# Fitting a nanobody to an acidic surface

How does a binder grip a surface rich in carboxylates? These groups are well solvated, so covering them is costly unless salt bridges or hydrogen bonds replace the lost water. Our site, on a DUF1488 domain-containing protein from Gammaproteobacteria, mixes such acidic residues with small nonpolar patches.

Target sequence: MDTIVHKQKKTGDGSISFPGGLHSWNPVTEVITIAAQVSGNRVSCKIGFADIESKFKEVSEDPLLTAKTYHKEIESAARKLIENKSYEKDGSIMISLKDLSN

Starting nanobody: QVQLQESGGGLVQAGGSLRLSCTASGRTLSDYRMGWFRQAPGKDREFVAAIGRSGGFTDNAGSVKGRFTISRDNAKNTVYLQMNSLKPEDTAVYYCAAREPGLSNPLEAYQYWGQGTQVTVSS

The two are predicted to dock like this:
Amino acid sequence: MDTIVHKQKKTGDGSISFPGGLHSWNPVTEVITIAAQVSGNRVSCKIGFADIESKFKEVSEDPLLTAKTYHKEIESAARKLIENKSYEKDGSIMISLKDLSN
Amino acid sequence: QVQLQESGGGLVQAGGSLRLSCTASGRTLSDYRMGWFRQAPGKDREFVAAIGRSGGFTDNAGSVKGRFTISRDNAKNTVYLQMNSLKPEDTAVYYCAAREPGLSNPLEAYQYWGQGTQVTVSS
Repeated sequence: MDTIVHKQKKTGDGSISFPGGLHSWNPVTEVITIAAQVSGNRVSCKIGFADIESKFKEVSEDPLLTAKTYHKEIESAARKLIENKSYEKDGSIMISLKDLSN
Repeated sequence: QVQLQESGGGLVQAGGSLRLSCTASGRTLSDYRMGWFRQAPGKDREFVAAIGRSGGFTDNAGSVKGRFTISRDNAKNTVYLQMNSLKPEDTAVYYCAAREPGLSNPLEAYQYWGQGTQVTVSS
């Protein structure tokens, strides 16, 4: 009787994911940072709060609530940049206003 | 252009309290996110607290959380920093700052700065 060995699902298979609850806010630069996992490696994805305010009409003054509210749009933009290898020199992703989808 | 003037600094004993004020001229503050920063001798300027345009959202640096409270009175065109339980390490020049509305560059957060007010906390 053969025992089937369960193949562990590998991180690093080209997957991009956004673990929930990993948002941070820099009150000096007004940058929101969202963590992505790219092939098992952490990548910081950054967006300016002012860009979210410019793109979306009704935005909470609470930047972390705003990031939660628009997480799909922000993550979609980050994903496209990651897929296009559009990393900053420090290995982060910088999302600009033009990168946000309608 | 907005012009900012801080007041309320001074010498205080450790454990004491001060309230700083920041009054604006030129434009109303109600359109601006506002912040307090400080700079101790020989150190970089550091963030202290920030407040949203309506006053409903605030954020404090971890070192002052629970001790300092930022607030605003838009009718008086004034932002406040209530500083309680002061410690000698709070000694610094305190600056009020305003963020220009509509900026899309995330690296240019605060455009307008006051001249600063000295807070000295003696042990």

Numbering runs sequentially along each chain, not by an antibody scheme. All structures and binding changes here are computed predictions rather than measurements. Each mutant is built from and compared with the reference, the best design so far, and replaces it only if predicted to bind better.

## 1. R33Y and P106K

In CDR1, R33 lies against target E30 and F49 and forms salt bridges with E30 and E53. In CDR3, P106 grazes target T29, E30, V31, G48 and M94. Relative to the starting reference, R33Y with P106K is likely very detrimental to binding.

No reliable pose emerges. Losing the salt bridges is a plausible cause, but either mutation could be responsible.

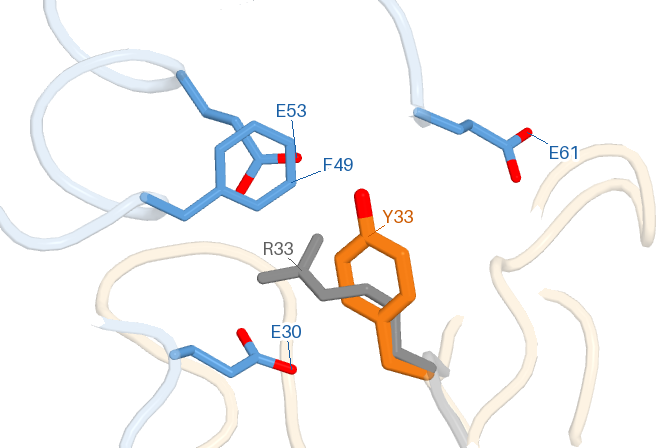
R33Y overlaid on the reference pose, with the old side chain gray, the new one orange, and target E30, F49, E53 and E61 blue. Each close-up shows one of several predicted models, with close polar atoms joined by dashes; some don't hold up in repeat predictions, and the text doesn't count them.

## 2. F57V and R99Y

F57, in CDR2, rests on target E61, D62 and P63, while R99, in CDR3, packs and pairs its charge with target E30. Under F57V and R99Y, predicted affinity drops sharply.

The complex cannot be modelled confidently. An aromatic surface and a salt bridge are removed together, so their costs cannot be separated.

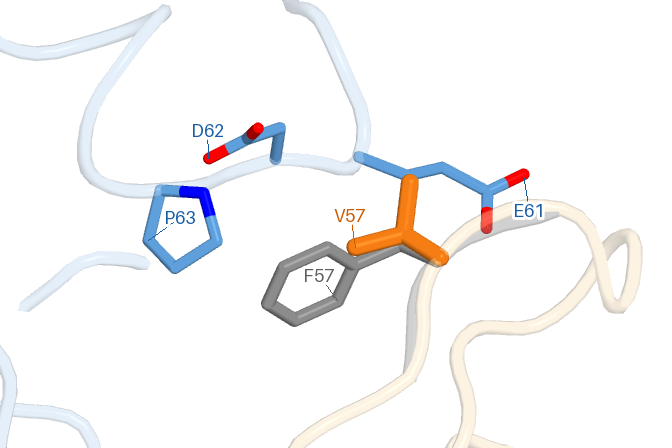
F57V overlaid on the reference pose, beside target E61, D62 and P63.

## 3. A109Y

A109, in CDR3, sits against target T29. With A109Y in place, the nanobody is expected to bind far more loosely.

The new contacts are uncertain, but a phenol ring may not fit where a methyl group does.

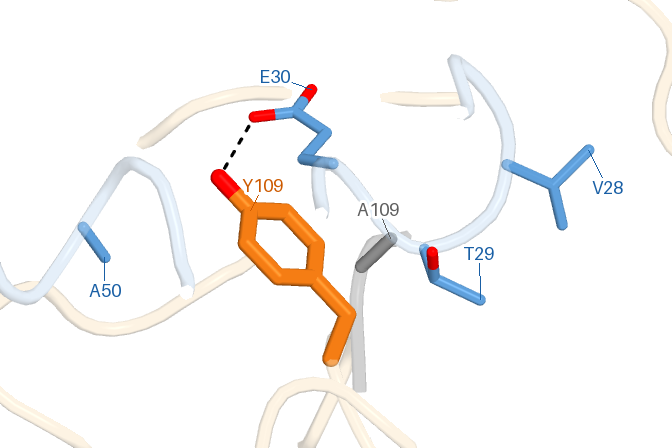
A109Y with target V28, T29, E30 and A50.

## 4. P106L

Binder P106 only skims the target, around T29 and V31. P106L is nevertheless likely to be very harmful to binding.

There is no dependable pose, and such light contacts hardly explain the loss. Proline restricts the backbone, so it may hold CDR3 in shape.

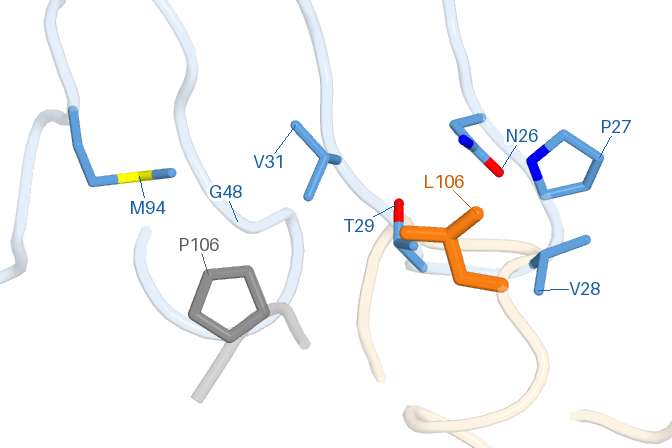
P106L overlaid on the reference pose, near target N26, P27, V28, T29, V31, G48 and M94.

## 5. R33S

Binder R33, the partner of target E30, F49 and E53, now changes alone. Under R33S, computed affinity falls steeply.

The mutant finds no convincing placement. Serine is short and neutral, and tyrosine in mutant 1 also lacks a charge, suggesting that the glutamates need a long cation here.

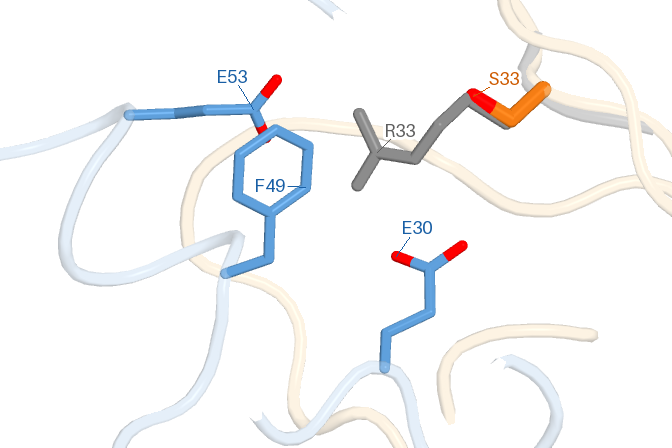
R33S overlaid on the reference pose, with target E30, F49 and E53.

## 6. G56S

G56, in CDR2, makes only glancing contact with target E61. Once G56S is introduced, the nanobody is predicted to bind more tightly.

S56 hydrogen-bonds to target E61. A small hydroxyl probably helps replace the glutamate's water without crowding the loop. This mutant becomes the reference.

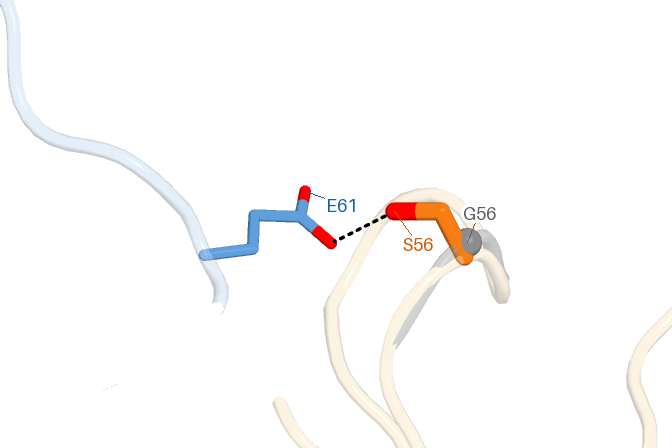
G56S beside target E61.

## 7. A109Q and Y110W

In the new reference's CDR3, A109 brushes target V28 and T29, and Y110 brushes target P27 and V28. A109Q with Y110W is likely to damage binding severely.

No trustworthy pose results. Both side chains grow, so crowding is plausible, though neither can be singled out.

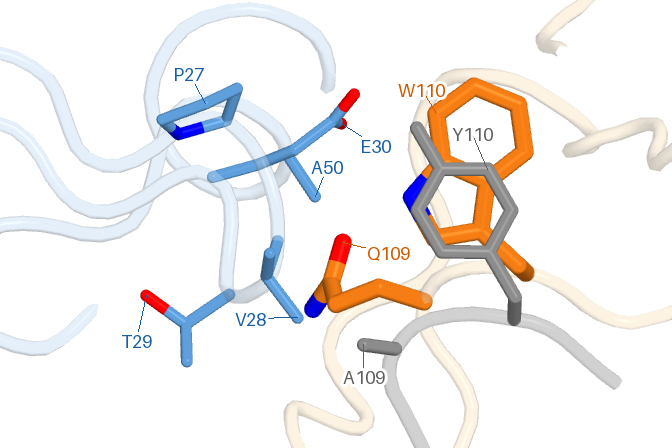
A109Q and Y110W with target P27, V28, T29, E30 and A50.

## 8. A109D

Binder A109, lightly touching target V28 and T29, is now mutated alone. Under A109D, modelled affinity goes down sharply.

The binding geometry is unresolved. Aspartate might be repelled by target E30, but neutral tyrosine also fares badly, making size the simpler shared explanation.

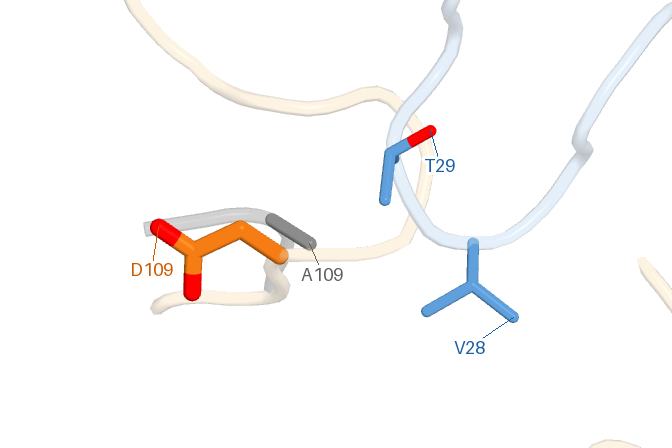
A109D overlaid on the reference pose, beside target V28 and T29.

## 9. S104D

S104, in CDR3, has no persistent contact with the target. Carrying S104D, the nanobody is expected to bind more loosely.

D104 has no lasting partner either, so contacts do not explain the decline. An altered loop shape or long-range repulsion could contribute.

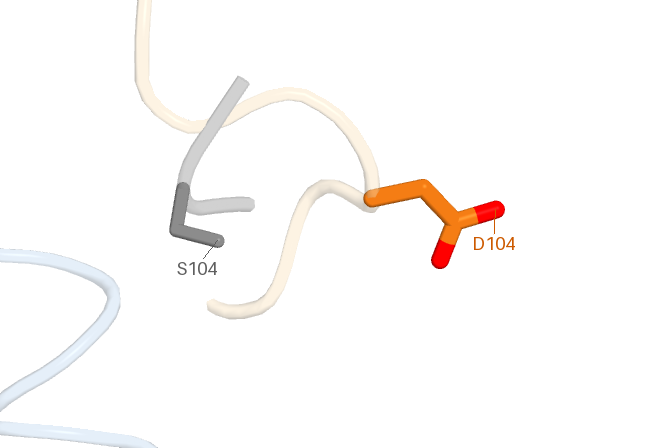
S104D with the reference overlaid on the mutant's pose, and no target residue near enough to draw.

## 10. P106L

P106L returns, now alongside S56, in a reference where the proline just grazes target T29. The mutation is likely to be strongly detrimental to binding.

Again no pose is reliable. The same result in both backgrounds supports a structural role for proline.

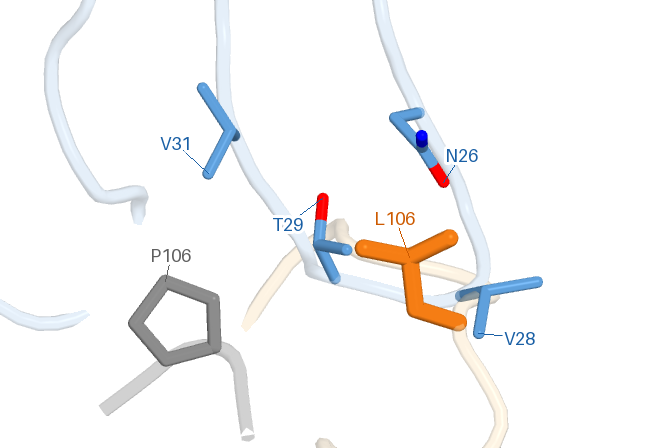
P106L overlaid on the reference pose, near target N26, V28, T29 and V31.

## 11. A109E

Binder A109 lies at the edge of target V28 and T29. Under A109E, predicted affinity falls a long way.

New contacts cannot be assigned. Glutamate's extra reach offers no rescue over aspartate, consistent with a position that has little spare room.

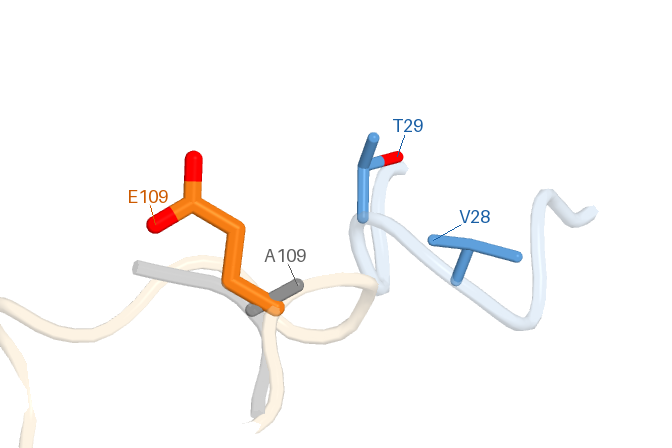
A109E overlaid on the reference pose, beside target V28 and T29.

## 12. F57L

Binder F57 covers the target loop at E61, D62 and P63. With F57L, the nanobody is modelled to bind much more weakly.

The pose is uncertain, but this mutant isolates position 57 as mutant 2 does not. Leucine is still hydrophobic, so the ring's broad, flat face probably matters.

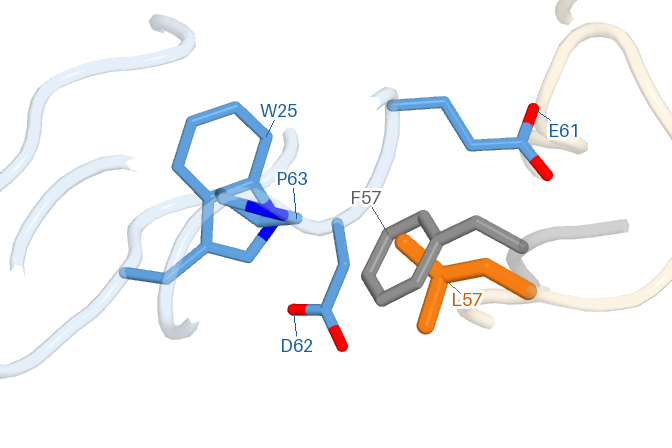
F57L with target W25, E61, D62 and P63.

## 13. S104M

Binder S104 still lacks a steady target partner. Relative to the reference, S104M is likely unfavorable for binding.

M104 makes faint contact with target A50, D51, S54 and L97, to no net benefit. Since acidic and nonpolar replacements both lose ground, the loop may simply prefer small, neutral serine.

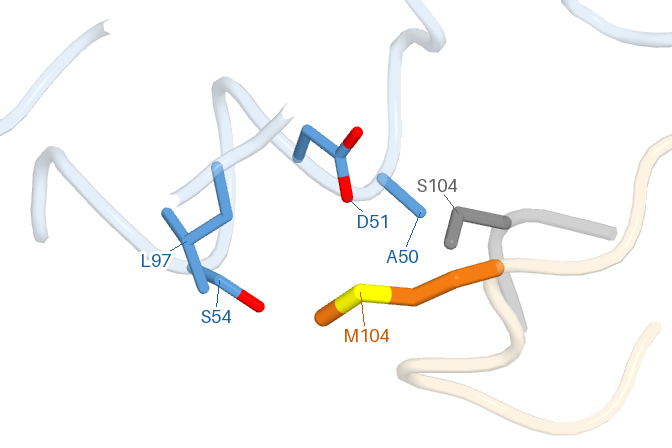
S104M with target A50, D51, S54 and L97.

## 14. L103V

L103, in CDR3, makes no consistent contact with the target. Under L103V, computed affinity goes up.

V103 merely brushes target A50, but the interface shifts elsewhere. Binder R99 gains a salt bridge to target E53, and the backbone of binder G102 hydrogen-bonds to the same glutamate. Binder R33 gives up target E53 and F49 while gaining a hydrogen bond to the E61 backbone. Framework F47 stops packing against target V28.

The shorter, β-branched valine may act indirectly by reseating CDR3. The reference now carries G56S and L103V.

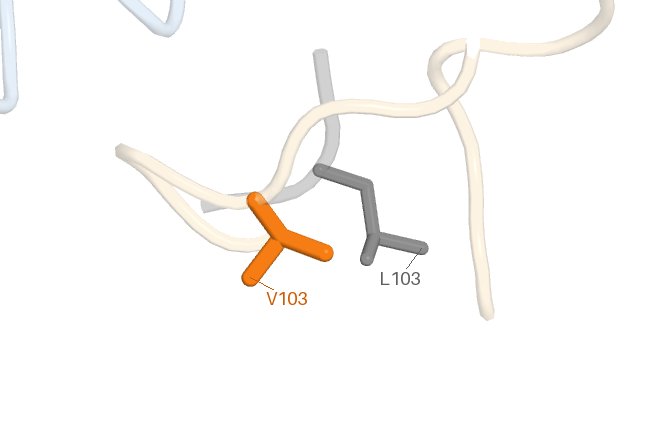
L103V, with no target residue close enough to draw.

## 15. R53H and L107N

In CDR2, R53 forms a salt bridge with target E53 and a backbone hydrogen bond to target E61. In CDR3, L107 skims target T29. Once R53H and L107N are made, the nanobody is predicted to bind more tightly.

H53 loses the salt bridge, keeps the backbone bond and packs against target E61, while N107 still skims target T29. The backbones of binder S56 and F57 gain hydrogen bonds to target E61, and binder D59 gains one to target W25.

A closer fit of CDR2 may outweigh the lost ion pair, although neither mutation is tested alone. Both join the reference.

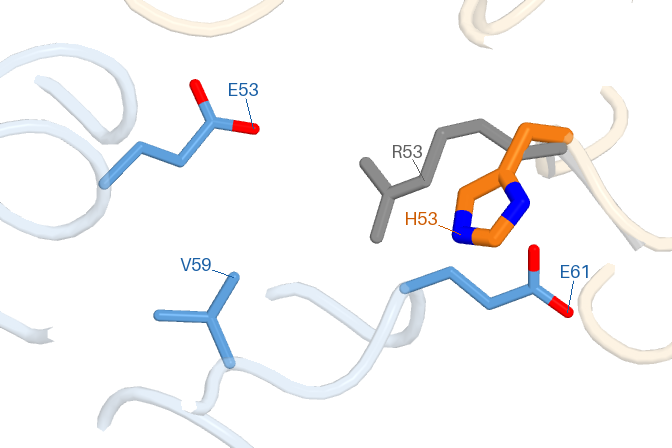
R53H with target E53, V59 and E61.

## 16. P101E

P101, in CDR3, lightly touches target E53. P101E is likely to be highly detrimental to binding.

No credible pose is found. The mutation frees the backbone and could bring like charges together, and either might disturb the bonds around target E53.

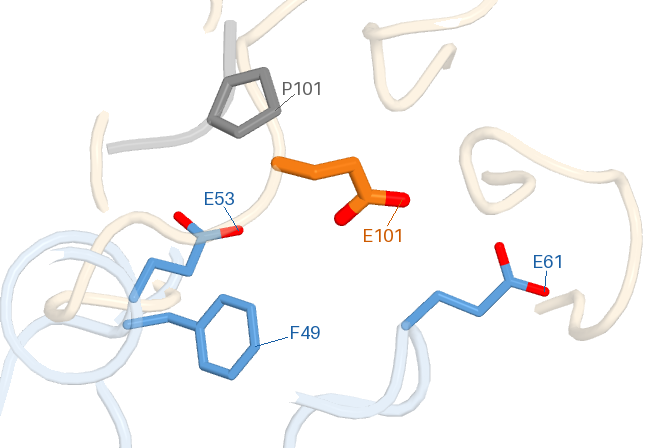
P101E overlaid on the reference pose, near target F49, E53 and E61.

## 17. R33Y and G55F

Binder R33 now packs and forms a salt bridge with target E30, and hydrogen-bonds to the target's E61 backbone. G55, in CDR2, grazes that same E61. Under R33Y and G55F, expected affinity plunges.

The complex has no well-defined pose. Losing arginine may be enough, as R33S suggests, but phenylalanine could also distort the CDR2 turn.

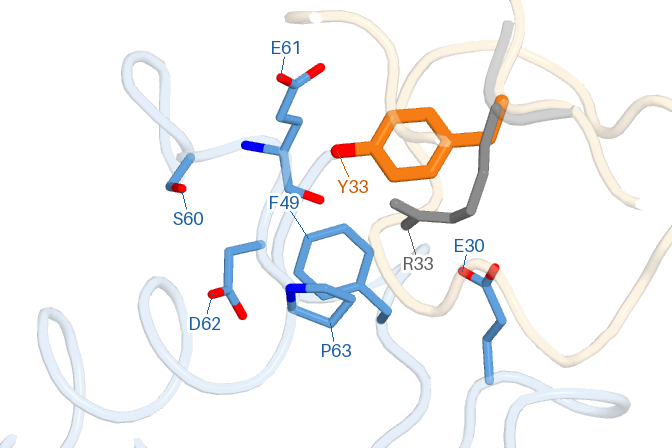
R33Y overlaid on the reference pose, with target E30, F49, S60, E61, D62 and P63.

## 18. G52P

G52, in CDR2, has only marginal contact with target E61. With G52P in place, the nanobody is predicted to bind far more loosely.

Its new contacts are unknown. Proline removes a backbone NH and forbids many conformations open to glycine, perhaps deforming the loop that holds target E61.

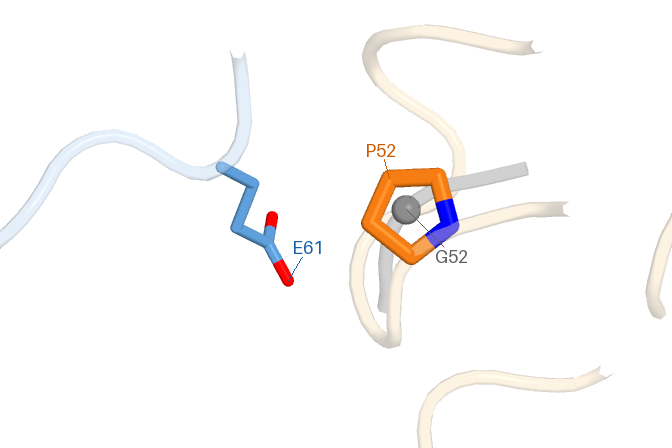
G52P beside target E61.

## The resulting design

The best design is mutant 15, which carries R53H, G56S, L103V and L107N. It is predicted to bind far better than the start, with moderate confidence in the modelled interface.

Final sequence: QVQLQESGGGLVQAGGSLRLSCTASGRTLSDYRMGWFRQAPGKDREFVAAIGHSGSFTDNAGSVKGRFTISRDNAKNTVYLQMNSLKPEDTAVYYCAAREPGVSNPNEAYQYWGQGTQVTVSS

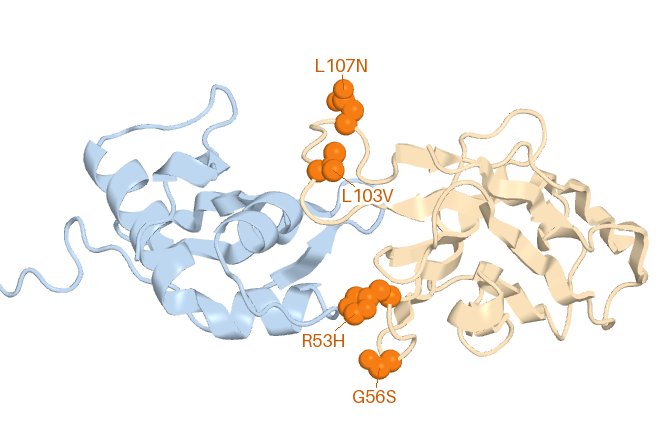
The final complex, with the target pale blue, the binder pale orange, and side chains that differ from the start as orange spheres.

## What this target wants from a binder

The predictions favor different partners for different glutamates. Target E30 and E53 suit long cations: binder R33 pairs with E30, and binder R99 with both. Target E61 suits neutral hydrogen-bond donors, supplied by the CDR2 backbone at H53, S54, S56 and F57 and by the serine hydroxyls. Arginine is dispensable at binder position 53, at least alongside L107N.

Around these polar contacts, the models favor an aromatic ring at binder position 57, against target W25 and the E61 to P63 loop, and a small alanine at 109, against target T29 and E30, where its backbone bonds to that of target V28. Binder F47 and D59 add contacts with target P27 and W25 respectively, though neither is varied. Within CDR3, valine is preferred to leucine at 103, and serine to aspartate or methionine at 104.

The predictions argue against removing the binder's charge at 33 or its ring at 57, enlarging 109, replacing the prolines at 101 and 106, or putting proline at 52. Every acidic substitution tried in CDR3 is also disfavored. Even residues with little target contact deserve care, because they probably position those that carry the interface.